A helical surface that mixes greasy and charged side chains poses a chemical problem: a binder has to cover the hydrocarbon without stranding the charges away from water. The target here is Doc, the death on curing toxin, from Cyanophyceae. Its site sets Leu, Ile and Val side chains among Asp and Glu carboxylates, and the binder is a nanobody.

Target sequence: MSQVSWLESALSDIQRHIETLQKSAPDAVDEFAEVIIHAGNSLETFPKRYPVVRQNSVIRKMPVPFGKYGYCLYYVVSDDDVLILQVMHGRESSPY

Starting nanobody: EVQLVESGGGLVQAGGSLRLSCVASGIDFDFDNVAWYRQPPGNERDWVATIVDGLIFYADSVKGRFTVSRDNAKNTLYLQMNSLEPEDTATYYCWDLRRKIWGQGTLVTVSS

This is the structural model for those sequences.
């Protein structure tokens, strides 16, 4: 099983999305946090099951269904480590 | 049957501190997927903080002033509230994300 770590940038993204949800759908904040964290931590098994963002990139993109547009986790895999870099809303521009 | 009971609320002056407790009555409870909420008088319930699998997230309005902690040996979740402001006046609830259980609430009143 791979060790999953969350970069501070990914945690900051989650916090930013929570603050957005608190304004628009406050009852969904807990569920969002649970869904996102559980999705990222699930990468401890079979972490290469999601595709790289483009040929010759090491960055992988995991879609996470939530709400109308969903979210995407961007991460890398190195040996026994998974490093989650960013968490982006489906309507945001890809950082990669 | 699991019940959550909050305590530690009361009247405090602005700038003061309080520590709230949420105790689970039941066996084999953990605080891995829990949240604190608050409901100001006459207003909607506001999210305060959430713990998911050891990661902790805070509302911007309380970040740096409030701290969540756990004591699993005592089956207790804590909310340490520092630098309290009148706008922190609310009934505070703990919430179990998995079991969908609210506590009964504990009232915090911050006077100027």
């Amino acid at each position: 099983m791979s060790q999953v770590s969350w970069l501070e940038s990914a945690l900051s993204d989650i916090q930013r999305h929570i603050e957005t949800l608190q304004k628009s759908a406050p009852d969904a904040v807990d569920e969002f946090a649970e869904v996102i964290i559980h999705a990222g931590n699930s990468l401890e098994t079979f972490p290469k099951r999601y595709p790289v963002v483009r040929q010759n990139s090491v960055i992988r993109k995991m879609p996470v269904p939530f709400g109308k547009y969903g979210y995407c986790l961007y991460y890398v895999v190195s040996d026994d480590d998974v490093l989650i870099l960013q968490v982006m809303h489906g309507r945001e521009s890809s950082p990669y | 049957e699991v019940q959550l009971v909050e305590s530690g609320g009361g009247l405090v002056q602005a700038g003061g501190s309080l520590r709230l407790s949420c105790v689970a009555s039941g066996i084999d409870f953990d605080f891995d997927n829990v949240a604190w909420y608050r409901q100001p008088p006459g207003n909607e319930r506001d999210w305060v903080a959430t713990i998911v699998d050891g990661l902790i997230f805070y509302a911007d309005s309380v970040k740096g002033r409030f701290t969540v902690s756990r004591d699993n040996a005592k089956n207790t979740l804590y909310l340490q509230m520092n630098s309290l402001e009148p706008e922190d006046t609310a009934t505070y609830y703990c919430w179990d994300l998995r079991r969908k259980i609210w506590g009964q609430g504990t009232l915090v009143t911050v006077s100027s």

Residues are numbered sequentially along each chain, not by an antibody scheme. Every structure and outcome here is computed, and none has been confirmed at the bench. Each variant makes one edit to the nanobody and is compared with the parent sequence, the best design up to that point.

## Phenylalanine at 53

Before I put Asp53Phe on the order sheet, does it hurt binding? Prediction: yes, binding suffers badly.

The binder's Asp53, in CDR2, only grazes the target's Ile37 and Asn41. With Phe there, no reliable bound arrangement emerges. A large ring may simply not fit at this edge of the site.

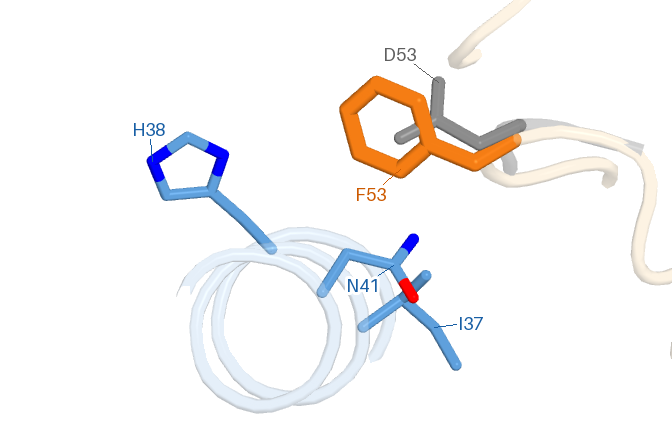
Asp53Phe near target Ile37, His38 and Asn41, with the old side chain gray, the new one orange and target residues blue. Each close-up shows one of several predicted models, with close polar atoms joined by dashes; the text goes by what most predictions agree on, which may be fewer bonds.

## Leucine at 33

Is Asn33Leu something I'd regret ordering? Prediction: probably, as binding gets worse.

The binder's Asn33, in CDR1, makes faint contact with the target's Glu34, and the Leu variant cannot be placed with confidence. Leu offers a carboxylate no hydrogen bond, which may be the trouble.

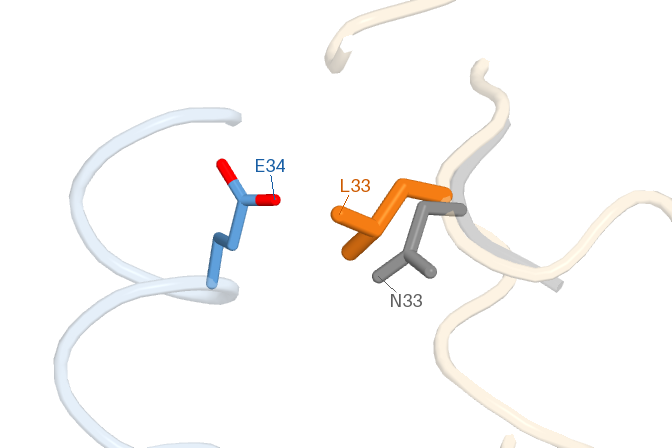
Asn33Leu, laid onto the earlier design's pose, beside target Glu34.

## Serine at 33

Is Asn33Ser a neutral change for binding? Prediction: no, it's beneficial.

Where Asn barely reaches the target's Glu34, Ser forms a hydrogen bond to it. The binder's Trp47 loses a backbone hydrogen bond to target Gln22, but a small, well-placed hydroxyl seems to outweigh that. Ser33 joins the parent sequence.

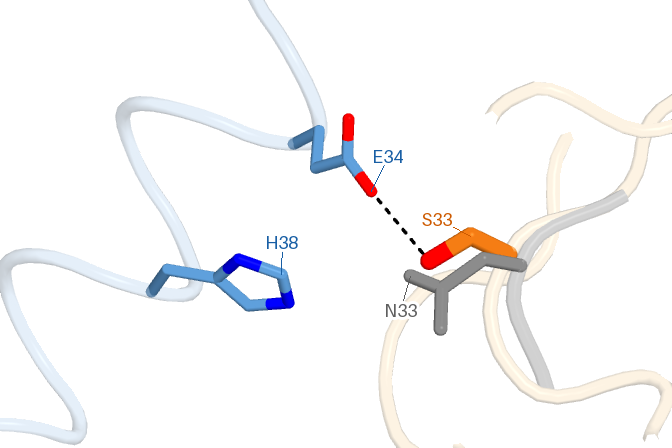
Asn33Ser with target Glu34 and His38.

## Methionine at 33

Before I order Ser33Met, will it hurt binding? Prediction: yes, severely.

Met removes the hydroxyl that bonds to the target's Glu34, and the complex becomes uncertain. As with Leu, a larger nonpolar side chain appears to be a poor neighbor for this acid.

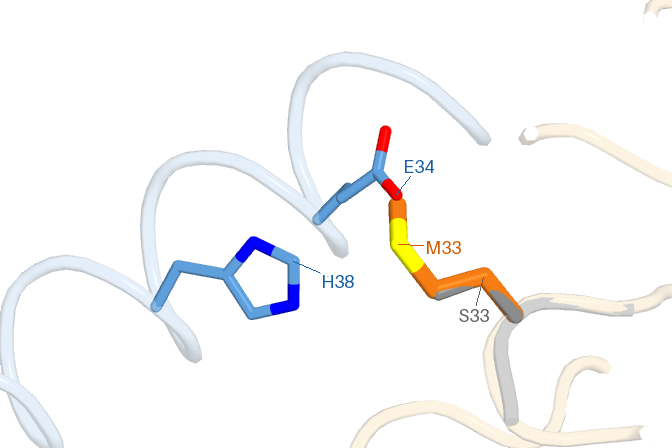
Ser33Met, overlaid on the earlier design's pose, with target Glu34 and His38.

## Proline at 33

Would I regret ordering Ser33Pro? Prediction: very likely, as binding gets much worse.

Pro is compact, but it cannot donate Ser's hydrogen bond to the target's Glu34, and it restricts the backbone. Either could explain why no convincing complex appears. The parent sequence keeps Ser.

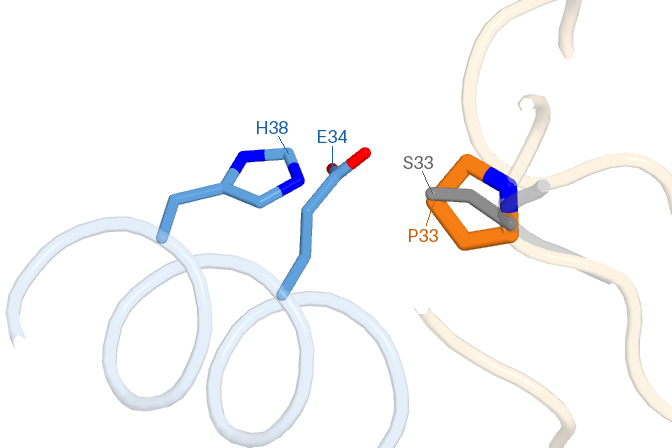
Ser33Pro, overlaid on the earlier design's pose, with target Glu34 and His38.

## Methionine at 59

Is Ala59Met neutral as far as binding goes? Prediction: no, it helps.

The binder's Ala59, in CDR2, has no consistent contact, while Met just brushes the target's Gln22. Next door, the binder's Asp60 stops packing against target Glu19, which might ease a repulsion between acids. These small shifts don't fully explain the gain. Met59 is carried forward.

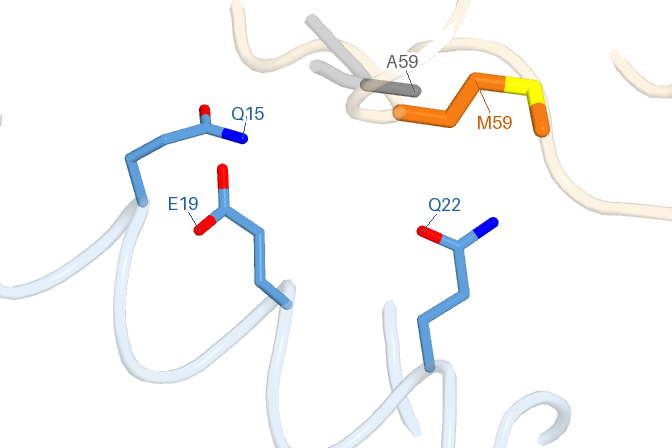
Ala59Met with target Gln15, Glu19 and Gln22.

## Phenylalanine at 55

Before Leu55Phe goes on the order sheet, does it hurt binding? Prediction: no, it's essentially neutral.

At this CDR2 position, Leu and Phe both rest against the target's Trp6, Leu11 and Ile37, and the binder's Phe57 adds a contact with target Ala33. The greasy patch seems content with either hydrophobic shape. Leu stays.

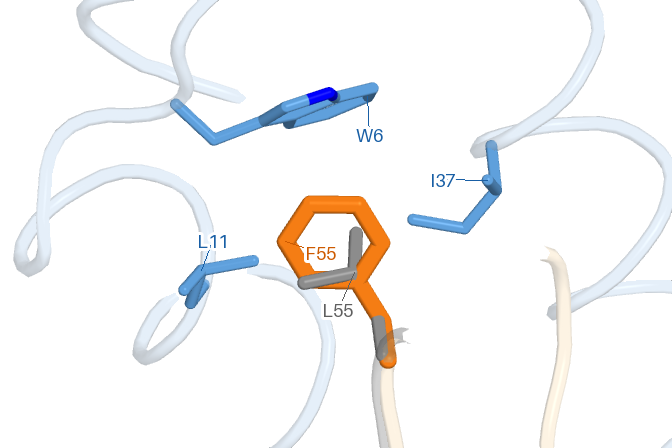
Leu55Phe with target Trp6, Leu11 and Ile37.

## Arginine at 97

Is Leu97Arg an order I'd regret? Prediction: no, it improves binding.

The binder's Leu97, in CDR3, lies against the target's Asp30 and Glu34. Arg keeps both contacts and adds a salt bridge to Asp30, although the binder's Tyr37 and Trp95 lose their hydrogen bonds to that residue. A positive charge on a long arm plausibly suits this acidic patch better than bare hydrocarbon. Arg97 enters the parent sequence.

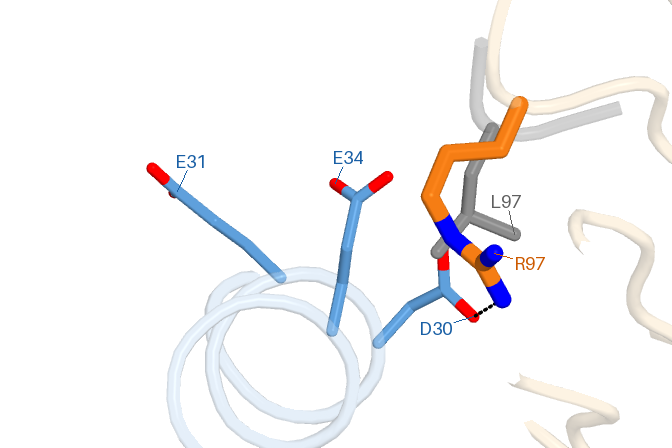
Leu97Arg with target Asp30, Glu31 and Glu34.

## Isoleucine at 35

Is Ala35Ile a neutral change? Prediction: no, it's strongly detrimental.

The binder's Ala35, in CDR1, hardly meets the target's Asp30. Ile presses against it, and the hydrogen bond from the binder's Thr50 to Asp30 disappears. The extra contact probably crowds a carboxylate while depriving it of a polar partner.

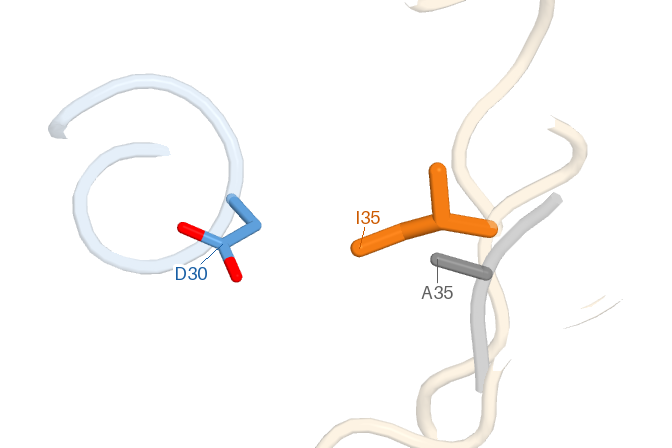
Ala35Ile beside target Asp30.

## Glutamine at 58

Before I order Tyr58Gln, does it cost me binding? Prediction: yes, binding suffers.

Tyr and Gln make the same backbone hydrogen bond from this CDR2 position to the target's Gln15, so the contacts don't explain the loss. The ring may help support the binder's own structure.

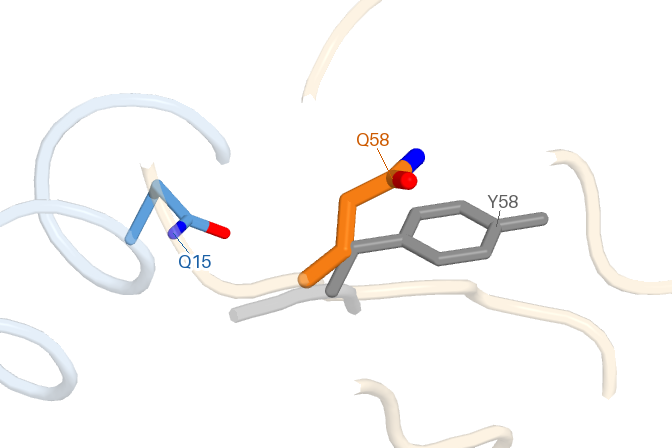
Tyr58Gln beside target Gln15.

## Tyrosine at 59

Is Met59Tyr something I'd regret? Prediction: probably, as binding falls sharply.

Tyr turns Met's light touch on the target's Gln22 into full packing, so more contact is no guarantee of a better design. Since Met beats both Ala and Tyr, the position may favor some length but accommodate a rigid ring poorly.

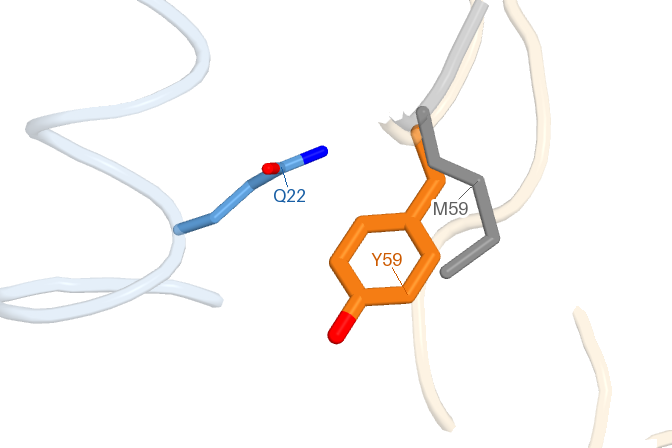
Met59Tyr beside target Gln22.

## Arginine at 57

Is Phe57Arg neutral for binding? Prediction: no, it's highly detrimental.

The binder's Phe57, in CDR2, nestles against the target's Ile14, Ile18 and Ile37. With Arg, the nanobody has no dependable position on the target. These isoleucines offer nothing to compensate a buried charge, a likely reason for the loss.

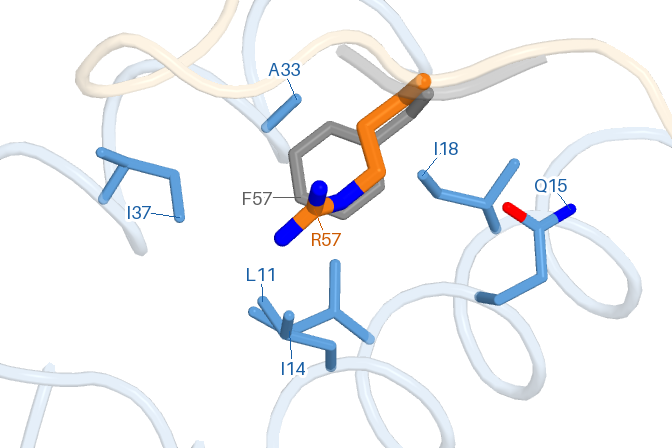
Phe57Arg, laid onto the earlier design's pose, with target Leu11, Ile14, Gln15, Ile18, Ala33 and Ile37.

## Phenylalanine at 52

Before I add Val52Phe to the order, does it hurt binding? Prediction: yes, a great deal.

The binder's Val52, in CDR2, fits against the target's Ala33, Glu34 and Ile37. Phe trades Ala33 for His38, and the binder's Asp53 loses its packing on target Ile37 and its hydrogen bond to His38. Binder Trp47 regains its backbone bond to target Gln22, but the ring appears too bulky for this snug spot.

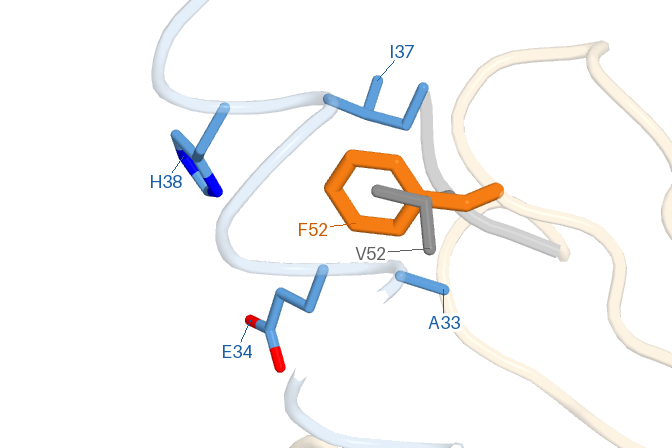
Val52Phe with target Ala33, Glu34, Ile37 and His38.

## Glycine at 53

Would I regret ordering Asp53Gly? Prediction: not really, as binding is about unchanged.

In the current parent sequence, Asp53 packs against the target's Ile37 and hydrogen bonds to His38 and Asn41. Gly only skims Ile37 and Asn41, so those bonds seem to add little net benefit. That points to bulk, rather than the missing acid, as the earlier problem with Phe. Asp stays.

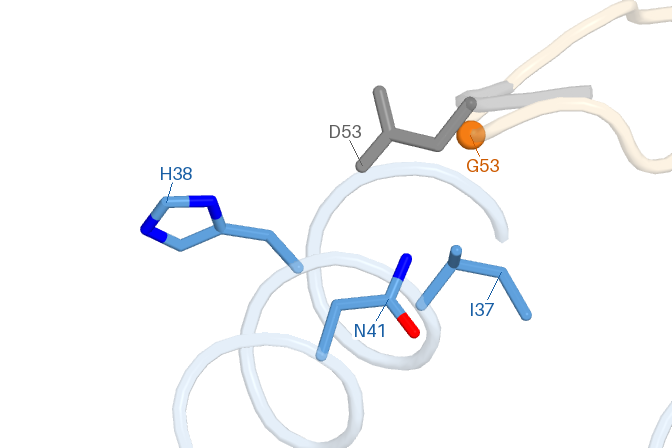
Asp53Gly with target Ile37, His38 and Asn41.

## Tyrosine at 57

Is Phe57Tyr a neutral swap? Prediction: no, it's very damaging.

Tyr adds just a hydroxyl to the ring that contacts the target's Ile14, Ile18 and Ile37, yet no trustworthy complex results. The hydroxyl presumably finds neither room nor a hydrogen-bond partner there.

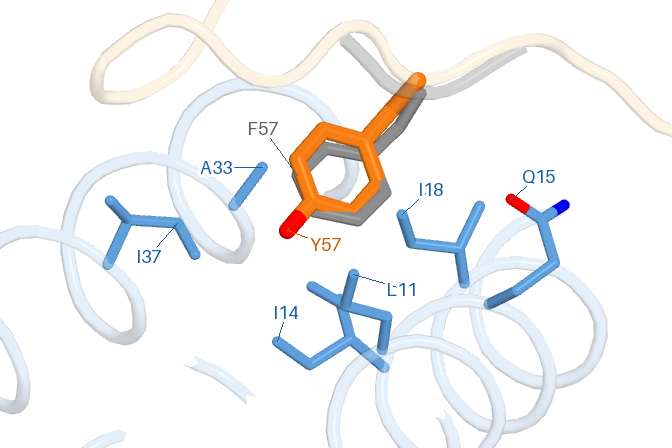
Phe57Tyr, laid onto the earlier design's pose, with target Leu11, Ile14, Gln15, Ile18, Ala33 and Ile37.

## Alanine at 57

Before I order Phe57Ala, does it hurt binding? Prediction: yes, heavily.

Ala is nonpolar but too short to replace the ring against the target's three isoleucines, and the bound arrangement again becomes uncertain. Together with Arg and Tyr, this suggests that the position needs both size and a fully nonpolar side chain.

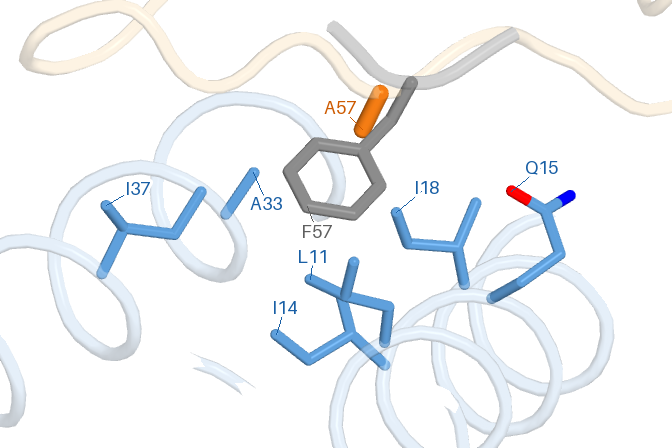
Phe57Ala with target Leu11, Ile14, Gln15, Ile18, Ala33 and Ile37.

## Isoleucine at 97

Is Arg97Ile something I'd regret ordering? Prediction: probably, as binding weakens.

Ile still packs against the target's Asp30 but gives up the salt bridge and the contact with Glu34. The binder's Tyr37 recovers its hydrogen bond and packing with Asp30, apparently not enough to compensate. Arg now beats both Leu and Ile, which supports a role for its charge.

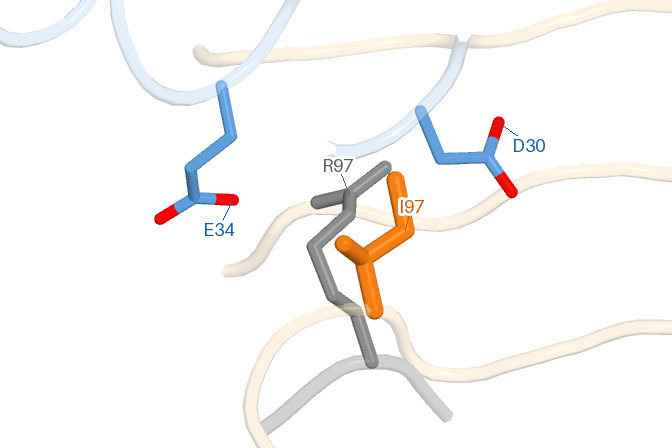
Arg97Ile with target Asp30 and Glu34.

## Tyrosine at 50

Is Thr50Tyr neutral as far as binding goes? Prediction: no, it's far worse.

The binder's Thr50, in CDR2, hydrogen bonds to the target's Asp30, and the Tyr variant yields no credible complex. Tyr also has a hydroxyl, but at the end of a large ring that probably overshoots the carboxylate and crowds the interface.

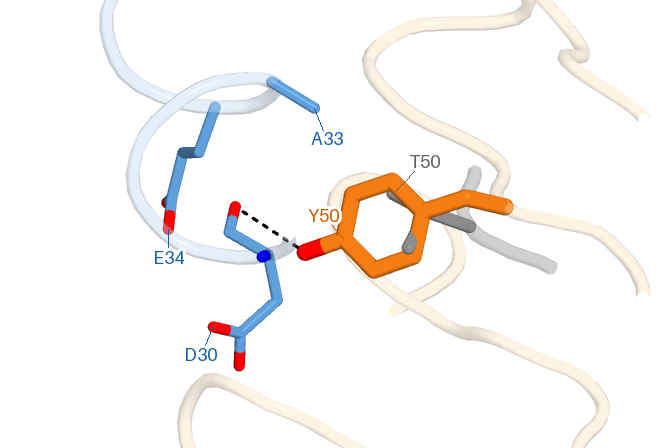
Thr50Tyr with target Asp30, Ala33 and Glu34.

## Threonine at 56

Before I put Ile56Thr on the order sheet, does it hurt binding? Prediction: no, it's essentially neutral.

Neither side chain at this CDR2 position makes lasting contact with the target, which likely explains the tolerance. Elsewhere, binder Trp95 gains a hydrogen bond to target Asp30, while binder Asp53 loses one to target His38. Ile stays.

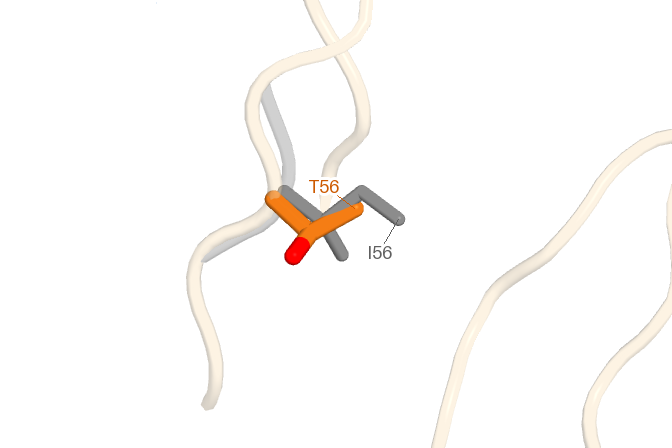
Ile56Thr, with no target residue close enough to be drawn.

## What this target wants

The best design overall is Asn33Ser/Ala59Met/Leu97Arg. It is predicted to bind far better than the starting nanobody, with a confidently modelled interface.

Final nanobody: EVQLVESGGGLVQAGGSLRLSCVASGIDFDFDSVAWYRQPPGNERDWVATIVDGLIFYMDSVKGRFTVSRDNAKNTLYLQMNSLEPEDTATYYCWDRRRKIWGQGTLVTVSS

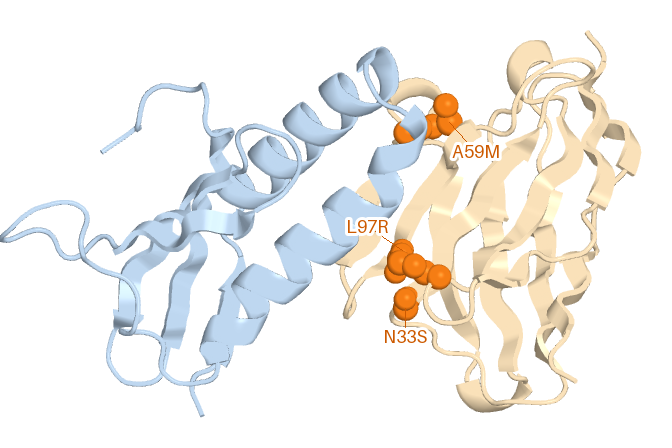
The whole final complex, with the target pale blue, the binder pale orange and the side chains that differ from the start as orange spheres.

The predictions favor a closely fitted hydrophobic center. The binder's Phe57 covers the target's Ile14, Ile18 and Ile37, and none of the replacements tried is tolerated. Around it, binder position 52 favors compact Val over Phe, and 55 accepts Leu or Phe. Framework Trp47, never edited, packs against the target's Ile18, Gln22 and Val29.

At the target's Asp30 and Glu34, the predictions favor polar partners of the right reach: Arg at binder position 97 for a salt bridge, Thr at 50 for a hydrogen bond, and small, polar Ser at 33, though its hydrogen bond is not among the final model's contacts. Toward the target's Gln15 and Gln22, they favor Tyr at binder position 58 and Met at 59, for less clear reasons.

The modelled things to avoid are charge, a hydroxyl or a cavity at binder position 57, nonpolar side chains at 33 and 97, extra bulk at 35, and aromatic rings at 50, 52, 53 and 59.